# Shaping a nanobody against the thioesterase YigI

A phenylalanine on a helix near the N-terminus marks this site on YigI, a bacterial medium/long-chain acyl-CoA thioesterase. We follow a nanobody against it through a series of designs, each made from the best so far, the baseline, and compared with it. All structures and outcomes come from modelling, and none has been checked by experiment.

Target: MSELFQFGKQVLASQPFSALLGTELEAFEPGKAVLTLAVRDELKQQHGFVHGGVVSYLADNALTYAGGSVLGDSVTSEYKINYLRPALGERLTARATVLSSGQKQAVCQCEVIALNNGEERLVAVAQGTISKVEGKR

Starting nanobody: QVQLQESGGGLVQAGGSLRLSCAASGNTISFSVVGWYRQAPGKEREFVAAINRGGIAVYADSVKGRFTISRDNAKNTVYLQMNSLKPEDTAVYYCASSMLKYWGQGTQVTVSS

Predicted starting complex, target first:
């Protein structure tokens, strides 16, 4: 288990919202991050699909992890998400990669996959700008 | 951005104790998750312990029950209390933060038999 992956797990444990949702870090290395969560009824919207806000959260966090892998501590400046299919299944996985990075910012992309009865489906794609945290208190 | 400085290393006999400190200056927002790593001569650097801003800690199996990581957020300092030291704990100890982007210089710990 790599040094960076262990560090990333501690970062995730520092996020109360991620703990509330049950998010887990599956992979974390320079330029790449994979986050996953188990679907439960509390995460669903009125039609029985995973709420778009949960899908968006997972993409947002994955983009920030990917950017953080090359920048250090960072935040999402902006991102756009396209919901492609209803998020149905027992588990969501967000896979994010860095497309380009400089000293202070990285552009990352993310795919969100739902696992439903052994079948994976792409349910959303996102792209965003991740910015290094530089301010003093 | 954040600068990290370890201190507290030294020579100690087996069974003894040392407390390492990792003090941060500069951009202390980046001092949210801190890890301790160590490297013995001729070996790869290995994970020892880590702590997040809320005080949740994780330990390598080889140090569980002997080492305790803690932090003082007001002083931007993380501590590693090392008890029941063994010769195999001899290494340079480093602290790191900000997705391992920032590392201290290291502090030598030597445990004699």
């Amino acid at each position: 288990m790599s040094e960076l992956f262990q560090f990333g797990k501690q970062v995730l444990a520092s996020q109360p919202f991620s703990a509330l949702l049950g998010t887990e870090l599956e992979a974390f290395e320079p330029g790449k991050a994979v986050l996953t969560l188990a679907v439960r009824d509390e995460l669903k919207q009125q039609h029985g699909f995973v709420h778009g806000g949960v899908v968006s959260y997972l993409a947002d966090n994955a983009l920030t992890y990917a950017g953080g892998s090359v920048l250090g501590d960072s935040v999402t400046s902006e991102y756009k998400i396209n919901y492609l299919r209803p998020a149905l299944g027992e588990r969501l996985t967000a896979r994010a990669t860095v497309l380009s990075s400089g000293q202070k910012q990285a552009v990352c992309q993310c795919e969100v996959i739902a696992l439903n009865n052994g079948e994976e489906r792409l349910v959303a794609v996102a792209q965003g700008t991740i910015s290094k945290v530089e301010g003093k208190r | 951005q954040v600068q990290l400085q370890e201190s507290g290393g030294g020579l100690v006999q087996a069974g003894g104790s040392l407390r390492l400190s990792c003090a941060a200056s500069g951009n202390t927002i980046s001092f949210s998750v801190v890890g301790w790593y160590r490297q013995a001569p001729g070996k790869e650097r290995e994970f020892v312990a880590a702590i997040n801003r809320g005080g949740i800690a994780v330990y390598a199996d080889s140090v569980k029950g002997r080492f305790t990581i803690s932090r003082d957020n007001a002083k931007n300092t993380v501590y590693l209390q090392m008890n029941s030291l063994k010769p195999e704990d001899t290494a340079v100890y480093y602290c790191a933060s900000s997705m391992l982007k920032y590392w201290g210089q290291g502090t030598q710990v030597t445990v004699s038999s």

Numbering runs sequentially along each chain, without an antibody numbering scheme. The phenylalanine is target Phe7, which binder Val33, Met99 and Leu100 all touch at the start. Binder Arg45 forms a salt bridge with target Glu3, and CDR1 reaches toward the target's C-terminal tail.

## The helical face around Phe7

The first design, p.Val33Phe/p.Val58Thr/p.Ser98Gly, is predicted to bind far worse than the start. Originally, binder Val33 rests on target Phe7, Gln10 and Val11, binder Val58 on Gln10, and binder Ser98 hydrogen-bonds to the backbone of target Asp73. The variant has no reliable pose. A ring may crowd the helix and glycine lacks a hydroxyl, but the mutations cannot be judged separately.

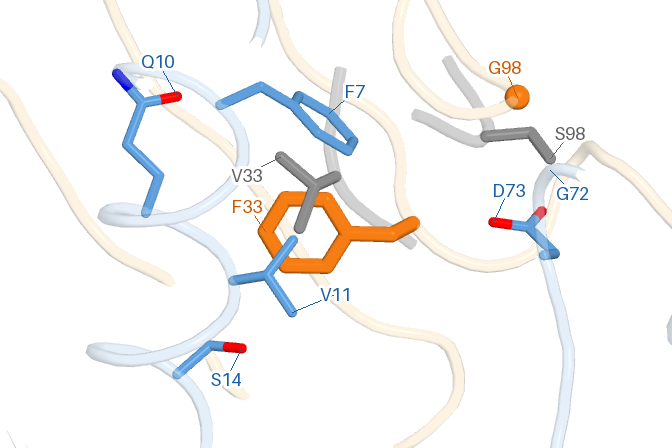
Binder p.Val33Phe and p.Ser98Gly are shown near target Phe7, Val11 and Asp73, with old side chains gray, new ones orange and target residues blue. Each close-up shows one of several predicted models, with close polar atoms joined by dashes; the text follows the consensus of the predictions, so the two can differ.

The combination p.Val33Leu/p.Val58Leu/p.Met99Trp is expected to enhance affinity. In CDR1, Leu33 keeps valine's partners, while Leu58 in CDR2 adds target Ala13 to Gln10. In CDR3, Trp99 retains methionine's contacts with target Phe7, Val11, Phe28, Gly68 and Gly72, reaches Tyr65 and hydrogen-bonds to Asp73. Binder Ser32 and Asn52 gain hydrogen bonds to target Asp73 and the Ser14 backbone, and binder Phe47 replaces Ala50 against Gln10. Larger nonpolar side chains plausibly fill this surface more fully, though the credit is shared. All three enter the baseline.

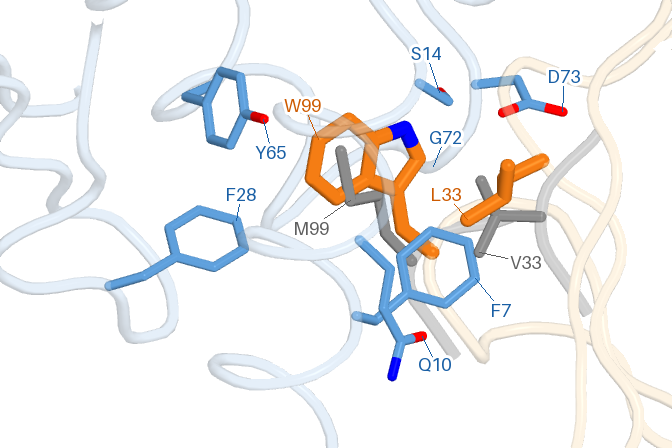
Binder p.Met99Trp and p.Val33Leu appear with target Phe7, Gln10, Phe28, Tyr65 and Asp73.

## The rim of the site and the target's tail

With p.Ile29Asn/p.Phe31His/p.Leu100Trp, the design comes out far behind in the prediction. In the baseline, binder Ile29 lies along target Val133, Glu134 and Gly135, binder Phe31 grazes Asp73, and binder Leu100 sits against Glu3 and Phe7. No dependable arrangement emerges afterward. Tryptophan may be too bulky beside the helix, although the two polar substitutions in CDR1 could also contribute.

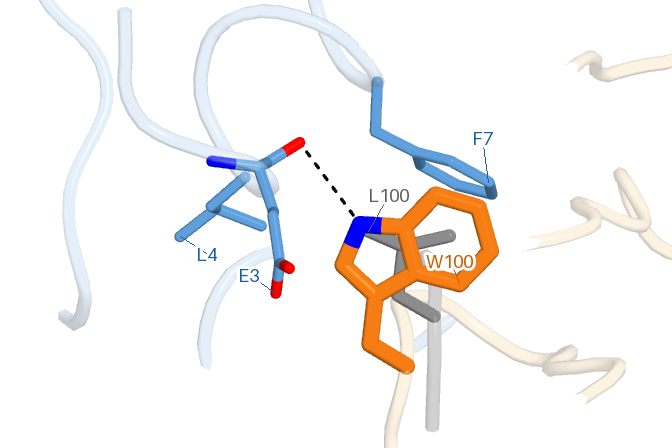
Binder p.Leu100Trp is drawn beside target Glu3, Leu4 and Phe7.

Next, p.Ile29Tyr/p.Lys101Val is expected to reduce affinity sharply. It swaps binder Ile29, on the target's tail, for a broad ring, and shortens binder Lys101, which lies against target Leu71 and Gly72. Branched valine cannot match lysine's reach, but the new complex is too uncertain to show which change matters.

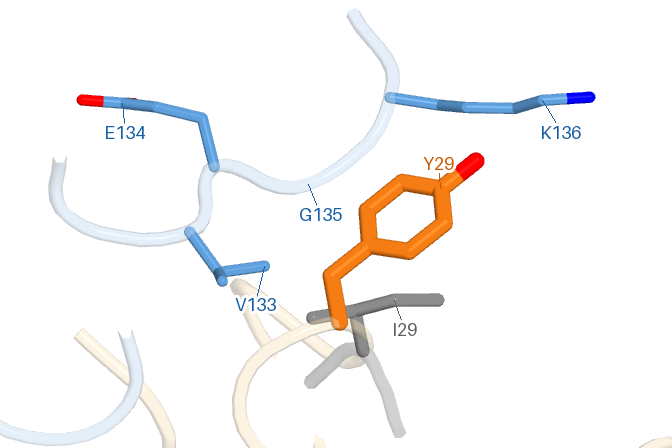
Binder p.Ile29Tyr is shown with target Val133, Glu134, Gly135 and Lys136.

The pair p.Phe31Glu/p.Ile56Leu is predicted to bind worse. Binder Glu31 loses phenylalanine's faint contact with target Asp73, while Leu56 in CDR2 meets target Ser14 and Pro16 just as isoleucine does. Binder Ser98 even gains a hydrogen bond to Asp73. The contacts explain little here, though a new negative charge near an aspartate may be unfavorable.

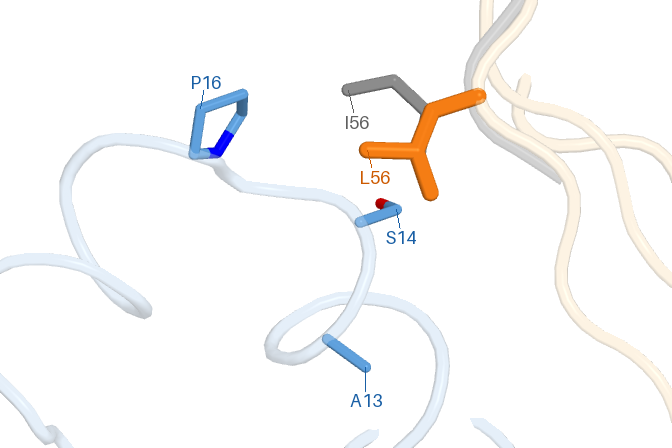
Binder p.Ile56Leu appears next to target Ala13, Ser14 and Pro16.

## The Phe28 pocket and the neighbouring loops

The design p.Asn52Val/p.Trp99Tyr comes out behind in the prediction. Binder Val52 still touches target Ser14, but its nonpolar side chain cannot make asparagine's hydrogen bond to that backbone. Binder Tyr99 keeps target Phe7, Phe28, Gly68, Gly72 and Asp73, yet loses Val11, Tyr65 and the hydrogen bond to Asp73. Either a less filled pocket or the missing polar links could account for the decline.

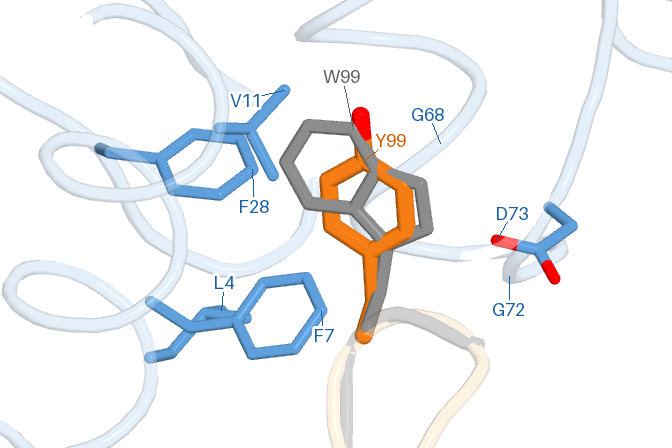
Binder p.Trp99Tyr is drawn among target Phe7, Val11, Phe28, Gly68, Gly72 and Asp73.

For p.Asn27Ala/p.Tyr102Ser, predicted binding is essentially unchanged, and the baseline stays. Binder Asn27 only brushes target Glu134 and Gly135, and alanine brushes Arg137 instead. Binder Ser102 gives up tyrosine's marginal contact with target Lys132. Binder Lys101 picks up target Val70, while Ser98 loses its bond to the Asp73 backbone. Both replaced side chains seem to contribute little.

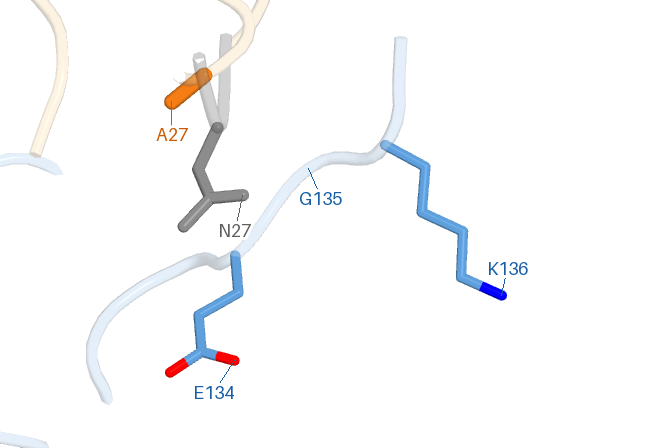
Binder p.Asn27Ala is shown by target Glu134, Gly135 and Lys136.

Introducing p.Phe31His/p.Ser98Arg/p.Trp99Phe is expected to reduce affinity greatly. Binder Phe31, Ser98 and Trp99 all meet target Asp73 in the baseline, and the variant cannot be placed with confidence. Phenylalanine lacks tryptophan's size and hydrogen-bond donor. Arginine might seem a good partner for aspartate, but it may not fit where serine approaches the backbone.

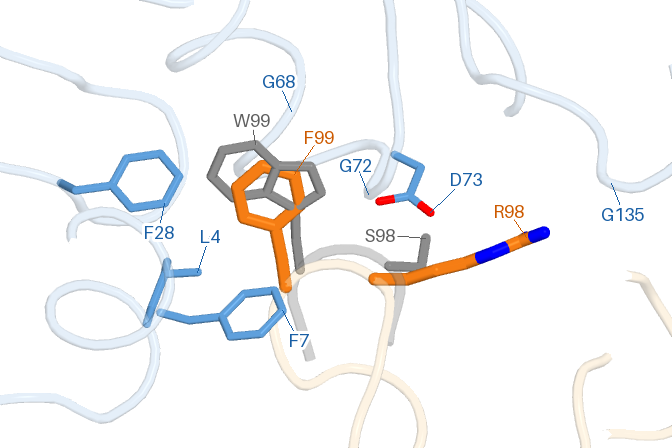
Binder p.Trp99Phe and p.Ser98Arg appear with target Phe7, Phe28, Gly72 and Asp73.

The CDR1 pair p.Ile29Val/p.Ser30Lys is predicted to bind much worse. Beforehand, binder Ile29 rests on the target's tail and binder Ser30 just reaches target Asp73; afterward, the pose is unresolved. Lysine could be repelled by nearby target Lys132, but these light contacts do not explain so large a drop.

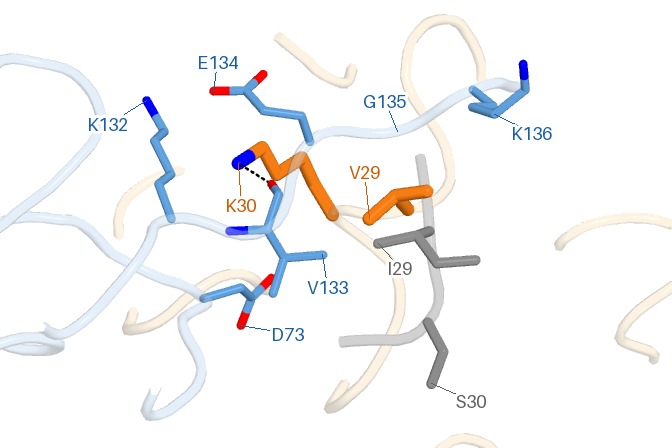
Binder p.Ile29Val and p.Ser30Lys are drawn near target Asp73, Lys132, Val133 and Glu134.

## The N-terminal helix and the Asp73 loop

With p.Ile29Leu/p.Leu100Ala, the design comes out ahead in the prediction. Binder Leu29 has no lasting hold on the tail, while Ala100 still touches target Glu3 and Phe7. Binder Tyr37 gains target Phe7, Leu58 gains Ser14, and Trp99 exchanges Phe7 for Gly8; binder Ile56 loses Ser14. A smaller residue at 100 may let the nanobody settle differently against the helix, although its effect is not isolated. Contact between position 29 and the tail appears dispensable. Both mutations are carried forward.

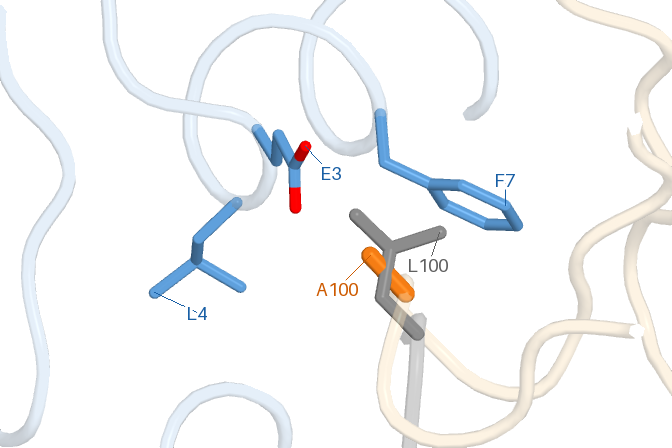
Binder p.Leu100Ala is shown against target Glu3, Leu4 and Phe7.

The design p.Ser32Asn/p.Ile56Val/p.Lys101Asn is predicted to bind far worse. In the baseline, binder Ser32 hydrogen-bonds to target Asp73, binder Ile56 leans on Pro16, and binder Lys101 skims Val70 and Leu71. The variant yields no trustworthy complex. Both replacements tried for Lys101 are shorter and uncharged, which may matter, but neither is tested alone.

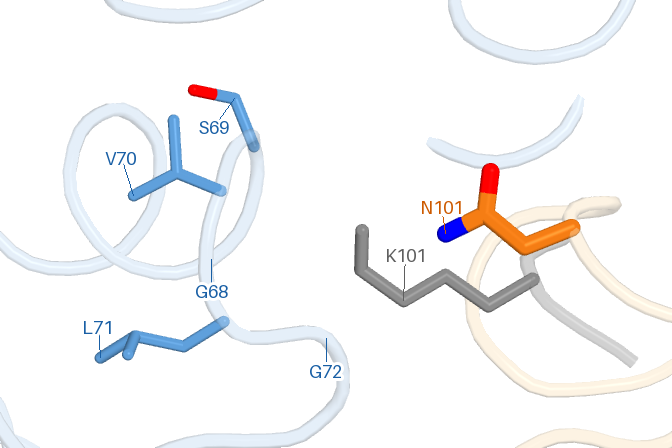
Binder p.Lys101Asn appears beside target Val70, Leu71 and Gly72.

For p.Leu58Ser/p.Ser98Tyr, the expectation is a large reduction in affinity. Binder Leu58 covers target Gln10, Ala13 and Ser14, a span too wide for serine. Tyrosine puts a large ring where binder Ser98 bonds to the target's Asp73 backbone. Lost packing and crowding are both plausible, with no credible pose to distinguish them.

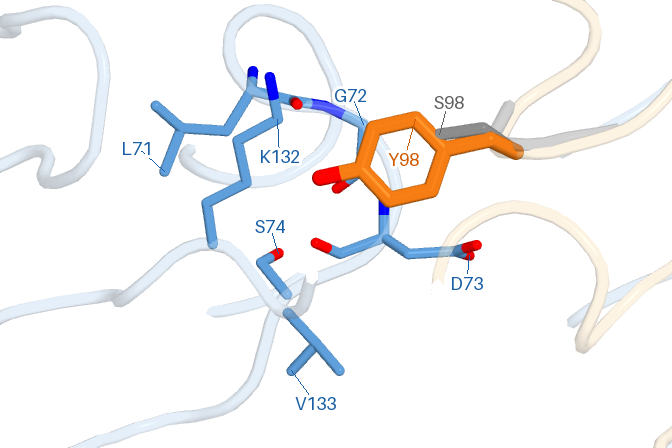
Binder p.Ser98Tyr, laid onto the earlier design's pose, is drawn with target Gly72, Asp73, Ser74 and Lys132.

The CDR1 pair p.Gly26Asp/p.Ser32Leu is expected to enhance affinity. Binder Gly26 grazes target Lys136, but aspartate makes no steady contact, so a salt bridge is not the evident explanation. Where binder Ser32 offers a hydrogen bond to target Asp73, Leu32 bonds through its own backbone and also packs against that residue. Binder Trp99 improves its contact with target Gly68. Added packing with a polar link preserved is a reasonable reading, though Asp26 may help indirectly. This design becomes the baseline.

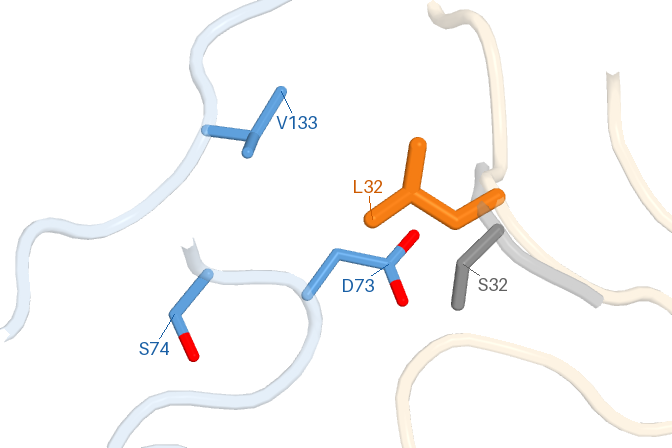
Binder p.Ser32Leu is shown near target Asp73, Ser74 and Val133.

## The flanks at Ser14 and Lys132

The design p.Asn52Gln/p.Tyr102Leu comes out far behind in the prediction, with its placement uncertain. Binder Asn52 hydrogen-bonds to the target's Ser14 backbone, whereas binder Tyr102 scarcely meets Lys132. Glutamine keeps the amide but carries it one carbon farther out. Together with the valine variant, this suggests that both chemistry and length matter at 52, though each comes with another mutation.

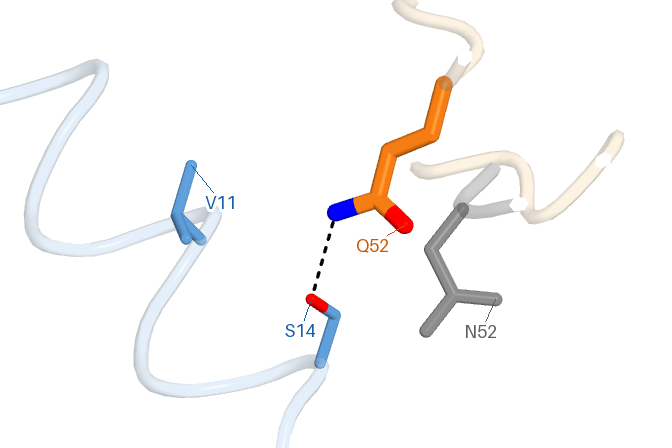
Binder p.Asn52Gln appears with target Val11 and Ser14.

In CDR3, p.Ser97Phe/p.Tyr102Lys is predicted to bind much worse. Binder Ser97 lightly touches target Phe7, and binder Tyr102 lightly touches Lys132; no convincing pose survives the change. The new ring may lack room, and the new lysine may meet a like charge.

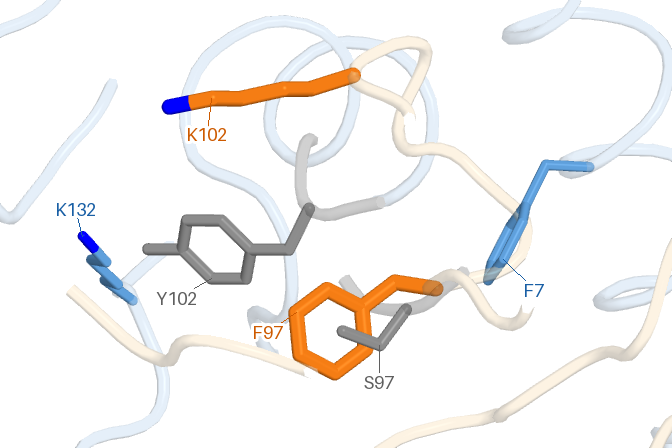
Binder p.Ser97Phe and p.Tyr102Lys, laid onto the earlier design's pose, are drawn with target Phe7 and Lys132.

The pair p.Leu33Ser/p.Ser98Asp is expected to reduce affinity substantially. Binder Ser33 keeps target Phe7 but loses leucine's contacts with Gln10 and Val11. Binder Asp98 preserves the bond to the Asp73 backbone, packs against target Gly72 and Asp73, and forms a salt bridge with Lys132, but brings its negative charge close to that of Asp73. Binder Trp99 also loses target Gly68. Poorer packing and repulsion probably outweigh the new salt bridge.

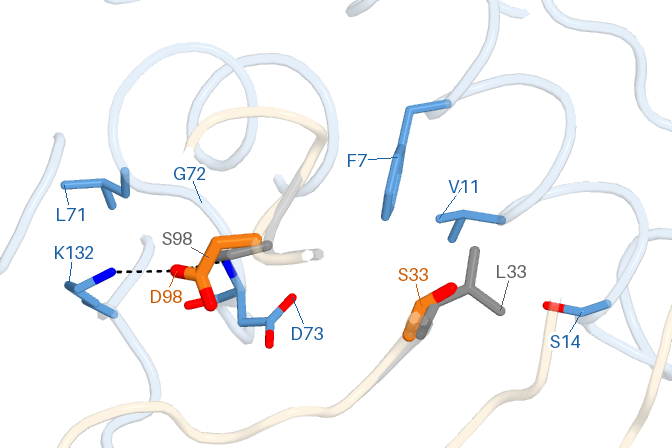
Binder p.Leu33Ser and p.Ser98Asp are shown with target Phe7, Val11, Asp73 and Lys132.

## The complete interface

The best design carries p.Gly26Asp/p.Ile29Leu/p.Ser32Leu/p.Val33Leu/p.Val58Leu/p.Met99Trp/p.Leu100Ala. It is predicted to bind far better than the start, and its interface is modelled with confidence.

Final nanobody: QVQLQESGGGLVQAGGSLRLSCAASDNTLSFLLVGWYRQAPGKEREFVAAINRGGIALYADSVKGRFTISRDNAKNTVYLQMNSLKPEDTAVYYCASSWAKYWGQGTQVTVSS

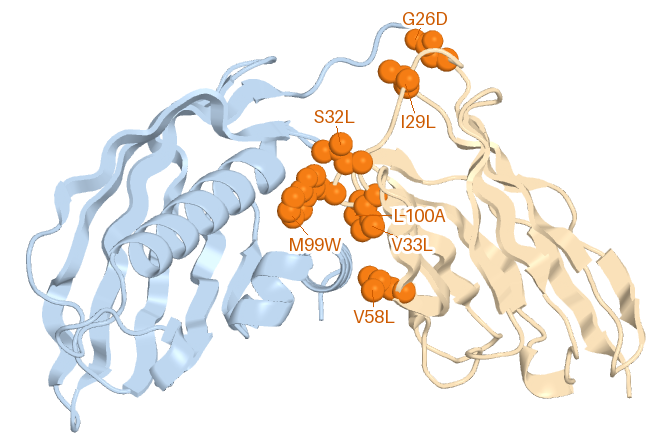
The whole final complex shows the target in pale blue and the binder in pale orange, with side chains that differ from the start as orange spheres.

The predictions favor a large aromatic residue at binder position 99, with tryptophan filling the pocket formed by target Gly8, Val11, Phe28, Tyr65, Gly68 and Gly72. Along the helical face they favor leucines at 33 and 58, isoleucine at 56 against target Pro16, and a small alanine at 100 against Phe7. The framework contributes too: binder Tyr37 packs on target Gln6 and Phe7, Phe47 on Gln10, and Trp103 on Glu3.

The favored polar links run from binder Asn52 to the target's Ser14 backbone, from Ser98 to the Asp73 backbone, and from Arg45 to Glu3. Leucine at 32 adds packing on Asp73 while hydrogen-bonding through its backbone. Contacts with the target's tail seem to matter less.

The predictions argue against bulky rings at 33, 97, 98 and 100, smaller rings at 99, small polar residues at 33 and 58, and new charges around target Asp73. They also favor keeping Asn52, Ser98 and Lys101, although Lys101 ends up near the like charge of target Lys132. Because every design combines mutations, these preferences are inferences about individual positions.